Researcher: The target is ribonuclease P protein component 1 from unclassified Theionarchaea: MIYRQLLIGKKMAVVHSTNPADLHISGRVVDETRNMVQVENGELKWLIKKNVIVLLDGQKIDGKELVGRPEDRIKR

The starting antibody Fv, numbered sequentially along each chain, is: VH: EVQLVQSGAEVKKPGASVKVSCKASGYTFTDHEIHWVRQAPGQGLEWIGGIDPIYGTPKYRQKFQGRVTMTADTSTSTVYMELSSLRSEDTAVYYCARLFYYMRDDNAVFAIDVWGQGTLVTVSS VL: DVQVTQSPSSLSASVGDRVTITCRSSQSITNSNGKAYLSWYLHKPGKAPQLLIYEVSNRFSGVPDRFSGSGSGTDFTLTISSLQPEDFATYYCMQDLNGINTFGQGTKVEIK

This is the structural model for those sequences.
């Protein structure tokens, strides 16, 4: 359900990643593409959606479910 | 009343394997990781590894890589830790513990907040 | 893996004393998000460890305010401002760098 919404403005924190350097990255979502999401917490960081498991506004979600543009996720 | 209840004490011979269970209750099992920590007699605490019940691959401390396997059974809310090729140095109390996550403003917060009662594993000839 | 060393290994103190325990890591434990995930635990014989401090300086729920944590980079400190009878225990710090955890060797606080 939350994966159907726009990501921009939501809080995100990485709890797992295939890239260890992503772990614990957190902040507010400021941009997204089909495959990536950008978070800001003093610095801008790009995350590959399919590589991460995140807290999204406190809800644990697999980043694979966030793949796609907002308009395509909303239809799901 | 979050609880982690572990299986009972085990006595094993060198070269054997041991499998310790950890049953979780009082919270949504899949929301949080379970980690394993041991304490050998007269020694400090030693982190072994952790597992996310659904999403993640287990992470192990390098010295245990290849000898430890962690698995989760969501139908019984139970995590297992199996340690193979046991040696006398593996004699210890083994604890499971919950890694709790939550968001505080724009930041993730996590800590090990709940521990099981411990399982004594004795490895002797 | 990151090595973590506590100091002192043991100490003797009286009720009411101020106690300071240090924890030093072999490298910076600042994660890519700019934060250090260093926690402190209390452990008494025959009982499971108990969380005191998380993320360097935050007291866990129900932990008395006589416990405080501080530090950055490689150097971290637990302070007990006025030691109570229930505080005689072994204390451990634990670090989390990129999801791999390491405990310090422990500091035993004994009554004297």
């Amino acid at each position: 359900m939350i994966y159907r919404q726009l990501l921009i403005g939501k809080k995100m924190a990485v709890v797992h990643s295939t890239n260890p350097a992503d772990l614990h990255i957190s902040g507010r979502v400021v941009d997204e593409t089909r495959n990536m999401v950008q978070v800001e917490n003093g610095e801008l960081k790009w995350l590959i959606k399919k590589n991460v498991i995140v807290l999204l506004d406190g809800q644990k979600i697999d980043g694979k479910e966030l793949v796609g543009r907002p308009e395509d996720r909303i239809k799901r | 009343e979050v609880q982690l209840v572990q299986s009972g004490a085990e006595v094993k011979k060198p070269g054997a394997s041991v499998k310790v269970s950890c049953k979780a209750s009082g919270y949504t099992f899949t929301d949080h990781e379970i980690h394993w920590v041991r304490q050998a007699p007269g020694q400090g605490l030693e982190w072994i590894g952790g597992i996310d019940p659904i999403y993640g691959t287990p992470k192990y401390r390098q010295k245990f890589q290849g000898r430890v396997t962690m698995t989760a059974d969501t139908s019984t809310s139970t995590v297992y830790m199996e340690l193979s090729s046991l040696r006398s140095e593996d004699t210890a109390v083994y604890y499971c513990a919950r890694l709790f996550y939550y968001m505080r403003d724009d930041n993730a917060v996590f800590a090990i907040d709940v521990w099981g009662q411990g399982t004594l594993v004795t490895v002797s000839s | 893996d990151v090595q973590v060393t506590q100091s002192p290994s043991s100490l003797s103190a009286s009720v009411g004393d101020r106690v300071t325990i240090t924890c030093r890591s072999s490298q910076s434990i600042t994660n890519s998000n700019g934060k250090a995930y260093l926690s402190w635990y209390l452990h008494k014989p025959g009982k499971a460890p108990q969380l005191l401090i998380y993320e360097v300086s935050n007291r866990f729920s129900g932990v008395p305010d006589r416990f405080s944590g501080s530090g950055s980079g490689t150097d971290f400190t637990l302070t007990i401002s006025s030691l109570q009878p229930e505080d005689f225990a072994t204390y451990y710090c634990m670090q989390d760098l990129n999801g791999i955890n390491t405990f310090g060797q422990g500091t035993k606080v004994e009554i004297k």

Modeller: All structures and outcomes here are computed predictions of the interface, not measurements.

Researcher: Round one makes heavy-chain Tyr55→Arg and Asn107→Ser. The tyrosine rests against target Ile53, Lys60 and Asp62, and the asparagine hydrogen-bonds to target Asn41. What happens?

Modeller: Predicted binding is stronger, and this becomes the parent. Arg55 forms a salt bridge with target Asp62 and hydrogen bonds to the backbone of target Lys50 and Val52, probably outweighing its closeness to positively charged target Lys64. Ser107 makes little contact, though neither edit is tested alone.

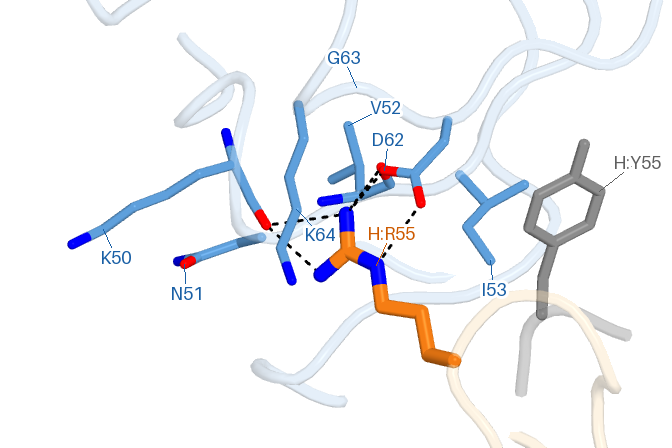
Heavy-chain Tyr55→Arg near target Lys50, Val52 and Asp62, with the old side chain gray, the new orange and target residues blue. Here and below, any dashes link polar atoms that lie close in one sampled model; the discussion ignores those that don't recur across predictions.

Researcher: What about heavy-chain Arg55→Gly and Tyr102→Thr? Arg55 holds those bonds, while Tyr102 grazes target Leu55.

Modeller: Predicted binding is far weaker, so the parent stays. No reliable pose emerges, which leaves the loss of arginine's bonds only a plausible cause.

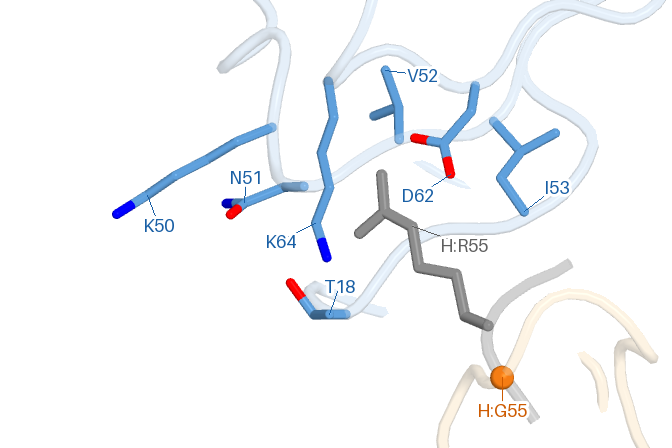
Heavy-chain Arg55→Gly, overlaid on the parent's pose, near target Ile53 and Asp62.

Researcher: And heavy-chain Arg55→Asn with Phe110→Met? The phenylalanine lies against target Val15 and His24.

Modeller: This is a much poorer predicted binder, again with an uncertain pose. Asparagine lacks arginine's reach and charge, and methionine lacks the flat ring; either could matter.

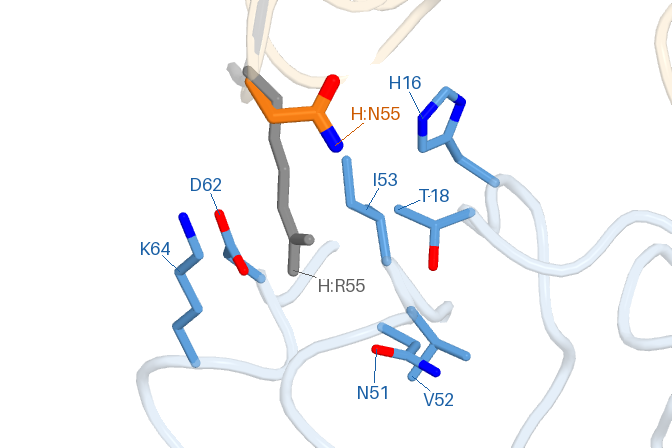
Heavy-chain Arg55→Asn, overlaid on the parent's pose, near target Ile53 and Asp62.

Researcher: Round four makes heavy-chain Ala111→Leu, at a CDR-H3 position with no stable target contact.

Modeller: It is predicted to improve binding and is carried forward. Leucine makes no lasting contact either. Heavy-chain Met103 gains packing against target Gly58 while three light-chain hydrogen bonds disappear, so the contacts don't readily explain the gain.

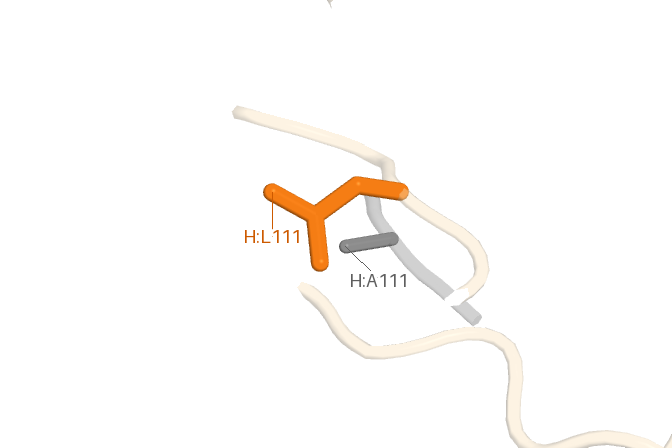
Heavy-chain Ala111→Leu, with no target residue close enough to draw.

Researcher: Next come heavy-chain Ile54→Leu and light-chain Ser32→Phe. The isoleucine touches target Ile53, Lys60 and Asp62; the serine hydrogen-bonds to the backbone of target Leu23.

Modeller: The pair is predicted to bind more tightly, and both edits enter the parent. Leu54 keeps the same neighbours, while Phe32 spreads across target Ile25, Asn41, Glu43 and Lys45. Heavy-chain Thr57 also gains a hydrogen bond to target His16. The ring's broader coverage may help, but the credit can't be divided.

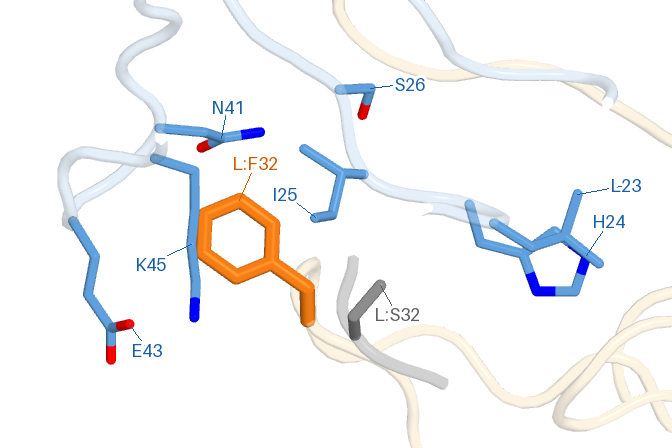
Light-chain Ser32→Phe beside target Ile25, Asn41, Glu43 and Lys45.

Researcher: How about heavy-chain Glu33→Phe with light-chain Gly99→Leu? The glutamate skims target Val15 and His16, and the glycine skims target Leu23.

Modeller: They are predicted to diminish binding. Leu99 gains packing against target His16 and Leu23, but Phe33 hardly engages, and heavy-chain Asp52 loses contact with target Ile53. The added bulk may disturb the neighbouring fit.

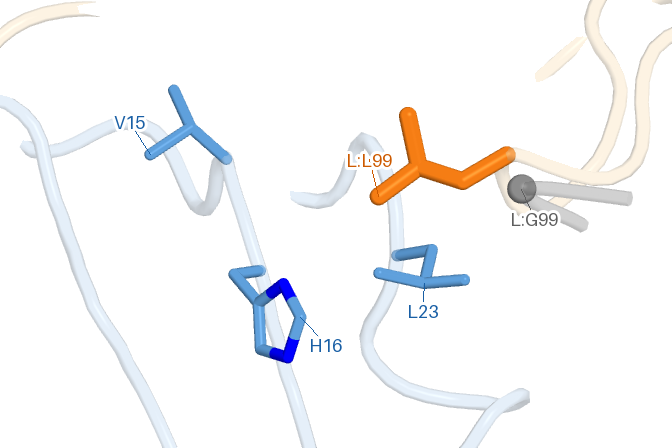
Light-chain Gly99→Leu near target Val15, His16 and Leu23.

Researcher: Round seven pairs heavy-chain Arg55→Tyr with light-chain Asn98→Gly. The arginine still bridges to target Asp62; the asparagine brushes target Pro20 and Leu23.

Modeller: Predicted binding is weaker. Gly98 remains peripheral. Tyr55 meets target Ile53 and Ile61 and hydrogen-bonds to the backbone of target Asp62, which probably doesn't replace arginine's salt bridge and two backbone partners.

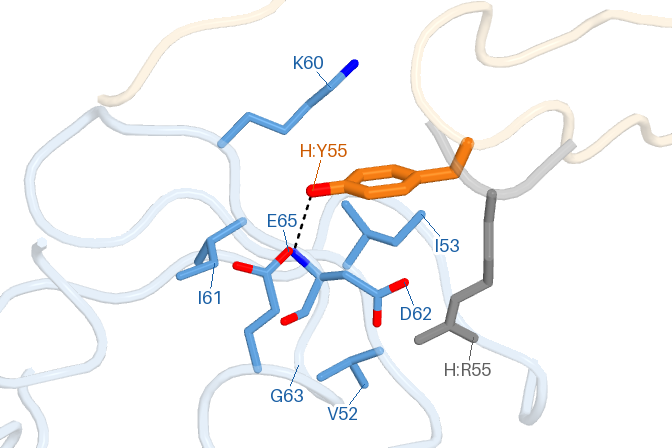
Heavy-chain Arg55→Tyr beside target Ile53, Ile61 and Asp62.

Researcher: Suppose heavy-chain Arg55→Tyr comes instead with light-chain Phe32→Ser, where the ring covers the patch around target Ile25?

Modeller: That variant is predicted to bind far more weakly. Tyr55 lies against target His16 and Ile53 without hydrogen bonds, and Ser32 scarcely reaches target Ile25 and Lys45. Loosening two separate patches at once may explain the larger drop.

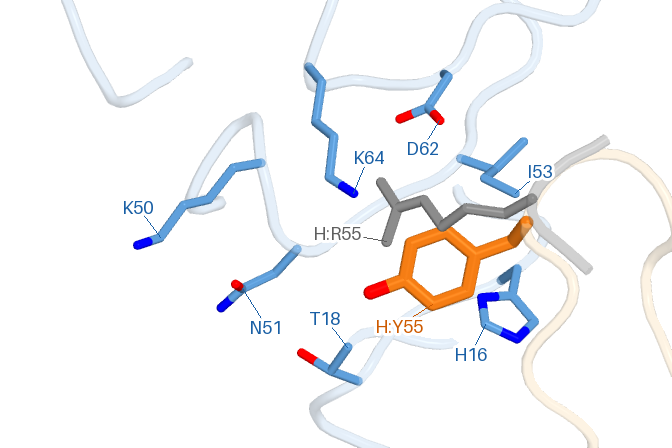
Heavy-chain Arg55→Tyr near target His16, Ile53 and Asp62.

Researcher: What does heavy-chain Asp106→His do alone? The aspartate forms a salt bridge with target Lys11, and its backbone hydrogen-bonds to target Ser26 and Gly27.

Modeller: It is predicted to impair binding severely. His106 keeps no stable target contact, which suggests that this CDR-H3 position normally anchors the loop.

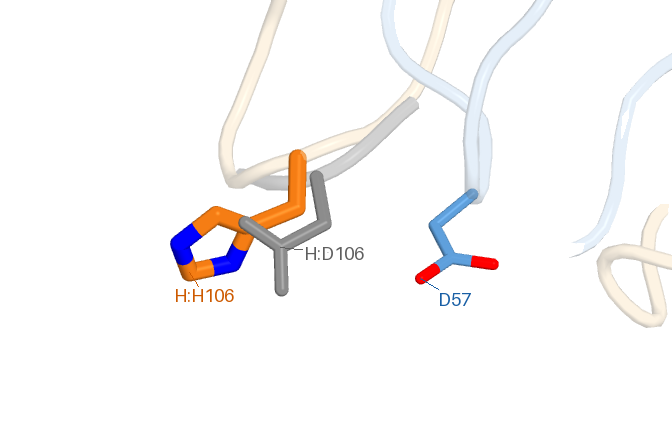
Heavy-chain Asp106→His near target Asp57, with the parent overlaid on the variant's pose.

Researcher: Round ten makes heavy-chain His32→Gln and Ser107→Asn. The histidine lightly touches target Lys60, and the serine just reaches target Ala13 and Ser26.

Modeller: Predicted binding is about the same, so the parent stays. Gln32 remains marginal, Asn107 hydrogen-bonds to target Ser26, and heavy-chain Asp106 gains a salt bridge with target Arg28. These polar contacts may only repay the cost of displacing water.

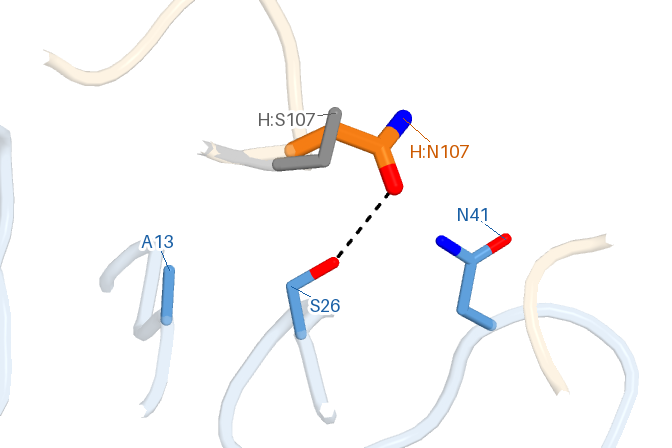
Heavy-chain Ser107→Asn near target Ala13, Ser26 and Asn41.

Researcher: And heavy-chain Tyr102→Glu with light-chain Phe32→Asn? The tyrosine grazes target Leu55, while the phenylalanine covers target Ile25 and its neighbours.

Modeller: Predicted binding hardly changes, and neither is kept. Glu102 stays at the fringe. Asn32 retains contact with target Ile25 and makes hydrogen bonds to target Ala21 and Lys45, so polar contacts may be able to stand in for the ring.

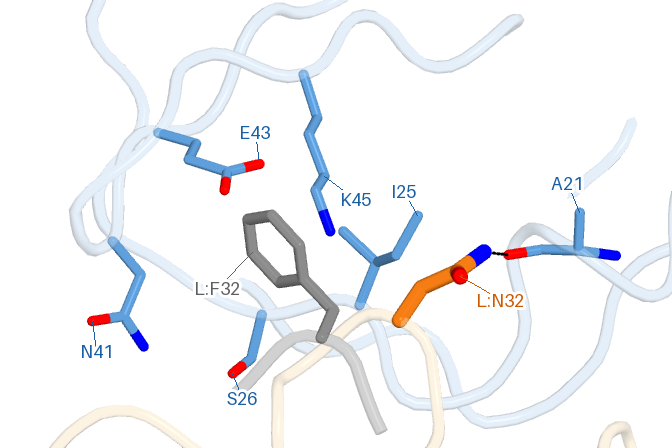
Light-chain Phe32→Asn beside target Ala21, Ile25 and Lys45.

Researcher: What of heavy-chain Ser107→Ala and Phe110→Trp? The serine skims target Ala13 and Ser26; the phenylalanine sits against target Val15 and His24.

Modeller: The result is a poorer predicted binder. Both new residues keep the same partners, so the contacts don't explain it. Tryptophan may be too bulky here.

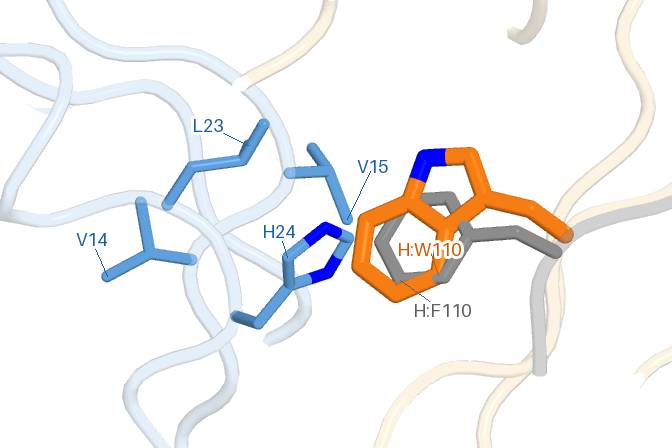
Heavy-chain Phe110→Trp beside target Val15 and His24.

Researcher: Round thirteen combines heavy-chain Met103→Phe and light-chain Gly99→Asp. The methionine nestles among target Lys11, Met12, Ala13, Leu55, Asp57 and Gly58; the glycine brushes target Leu23.

Modeller: Predicted binding is much weaker. Phe103 retains only target Lys11, Ala13 and Leu55, and Asp99 puts a charge against hydrophobic target Leu23. A rigid ring may follow this surface less well than flexible methionine, though either edit could be responsible.

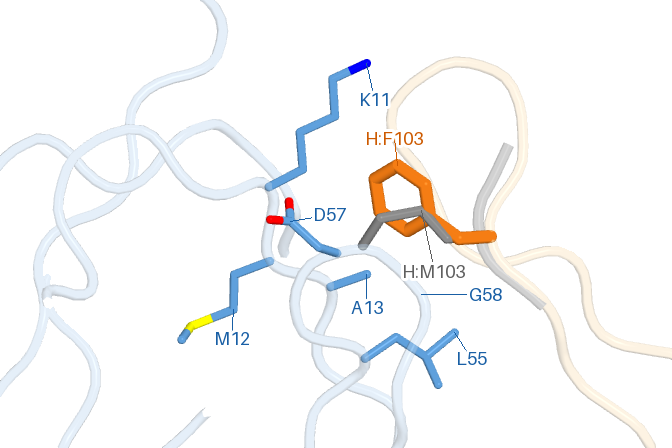
Heavy-chain Met103→Phe among target Lys11, Ala13, Leu55 and Asp57.

Researcher: How do heavy-chain Arg55→Pro and light-chain Tyr37→Leu fare? The arginine bonds to target Lys50, Val52 and Asp62, and the tyrosine leans on target His24.

Modeller: They are predicted to diminish binding sharply. Leu37 still meets target His24. Pro55 touches target His16 and Ile53 but cannot donate hydrogen bonds, and nearby CDR-H2 contacts disappear, possibly because proline reshapes the loop.

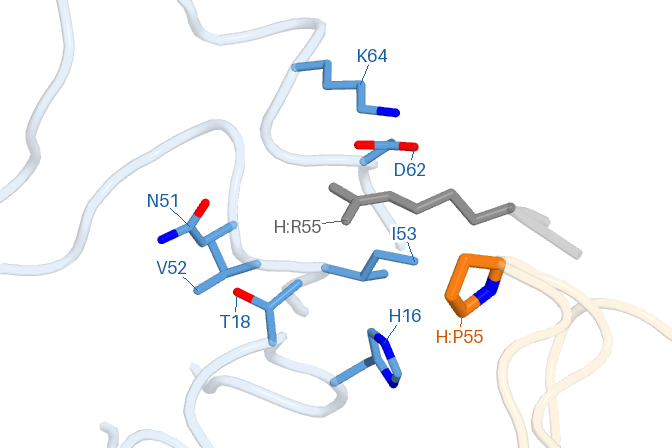
Heavy-chain Arg55→Pro near target His16, Ile53 and Asp62.

Researcher: Take heavy-chain Asp105→Glu with Ser107→Asp. The aspartate only just reaches target Lys11, and the serine grazes target Ala13 and Ser26.

Modeller: Predicted binding is essentially level, leaving the parent in place. The longer Glu105 forms a salt bridge with target Lys11, while Asp107 makes little contact. That lysine already pairs with heavy-chain Asp106, so a second partner may add little.

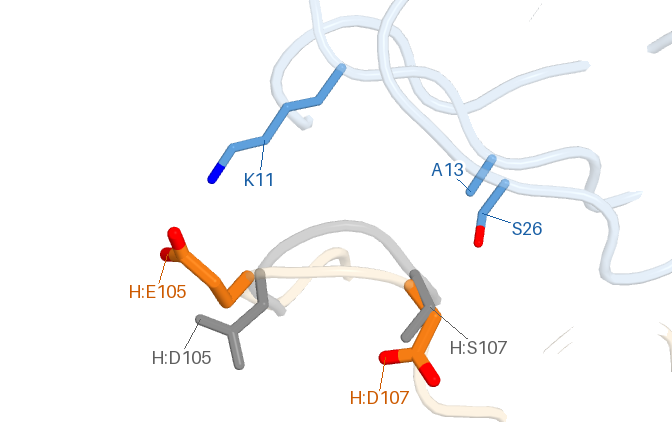
Heavy-chain Asp105→Glu and Ser107→Asp near target Lys11, Ala13 and Ser26.

Researcher: What about heavy-chain Arg55→Glu and Asp106→Tyr? The old residues form salt bridges with target Asp62 and Lys11, respectively.

Modeller: Predicted binding is roughly unchanged, and the parent stays. Glu55 sits near the like-charged target Asp62. Tyr106, however, preserves the backbone bonds to target Ser26 and Gly27, rests against target Lys11 and Arg28, and hydrogen-bonds to the latter. A gain there may offset a loss at position 55.

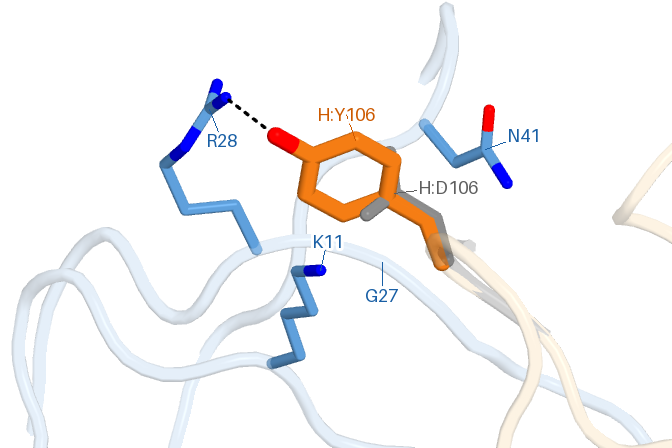
Heavy-chain Asp106→Tyr beside target Lys11, Gly27 and Arg28.

Researcher: Which design comes out best overall?

Modeller: The parent from round five, carrying heavy-chain Ile54→Leu, Tyr55→Arg, Asn107→Ser and Ala111→Leu, plus light-chain Ser32→Phe. It is predicted to bind far more tightly than the start, with moderate confidence in the modelled interface. Its sequence is: VH: EVQLVQSGAEVKKPGASVKVSCKASGYTFTDHEIHWVRQAPGQGLEWIGGIDPLRGTPKYRQKFQGRVTMTADTSTSTVYMELSSLRSEDTAVYYCARLFYYMRDDSAVFLIDVWGQGTLVTVSS VL: DVQVTQSPSSLSASVGDRVTITCRSSQSITNFNGKAYLSWYLHKPGKAPQLLIYEVSNRFSGVPDRFSGSGSGTDFTLTISSLQPEDFATYYCMQDLNGINTFGQGTKVEIK

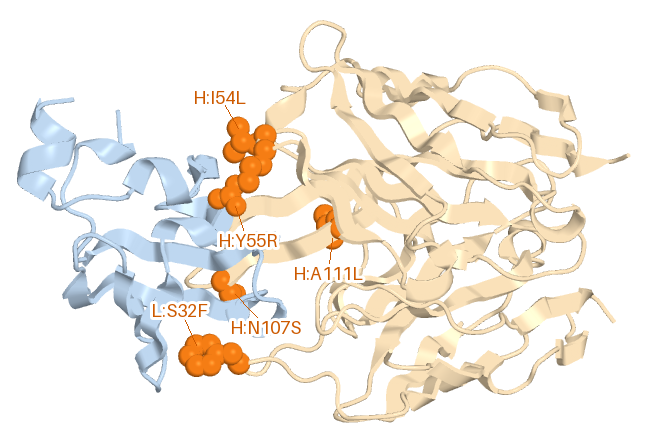
The final complex, with the target pale blue, the binder pale orange and side chains that differ from the start as orange spheres.

Researcher: So what does this target want from a binder?

Modeller: In CDR-H2, the predictions favor a long, positive hydrogen-bond donor, heavy-chain Arg55, reaching target Asp62 and the nearby backbone. Beside it, heavy-chain Leu54 covers target Ile53, and heavy-chain Asp52 pairs with target Lys60.

In heavy-chain CDR-H3, they favor flexible Met103, aromatic Tyr101 and Phe110 around target Val15, and Leu111 despite its lack of direct contact. Position 106 appears to need a residue that preserves the backbone bonds to target Ser26 and Gly27, as aspartate and tyrosine do. On the light chain, they favor contact with target His24, and a residue at 32 that packs against target Ile25: phenylalanine, or perhaps asparagine.

They disfavor histidine at heavy-chain 106. With less certainty, because those edits come in pairs, they also disfavor replacing heavy-chain Arg55 without compensation, bulkier aromatics at heavy-chain 103 and 110, and leucine or aspartate in place of light-chain Gly99.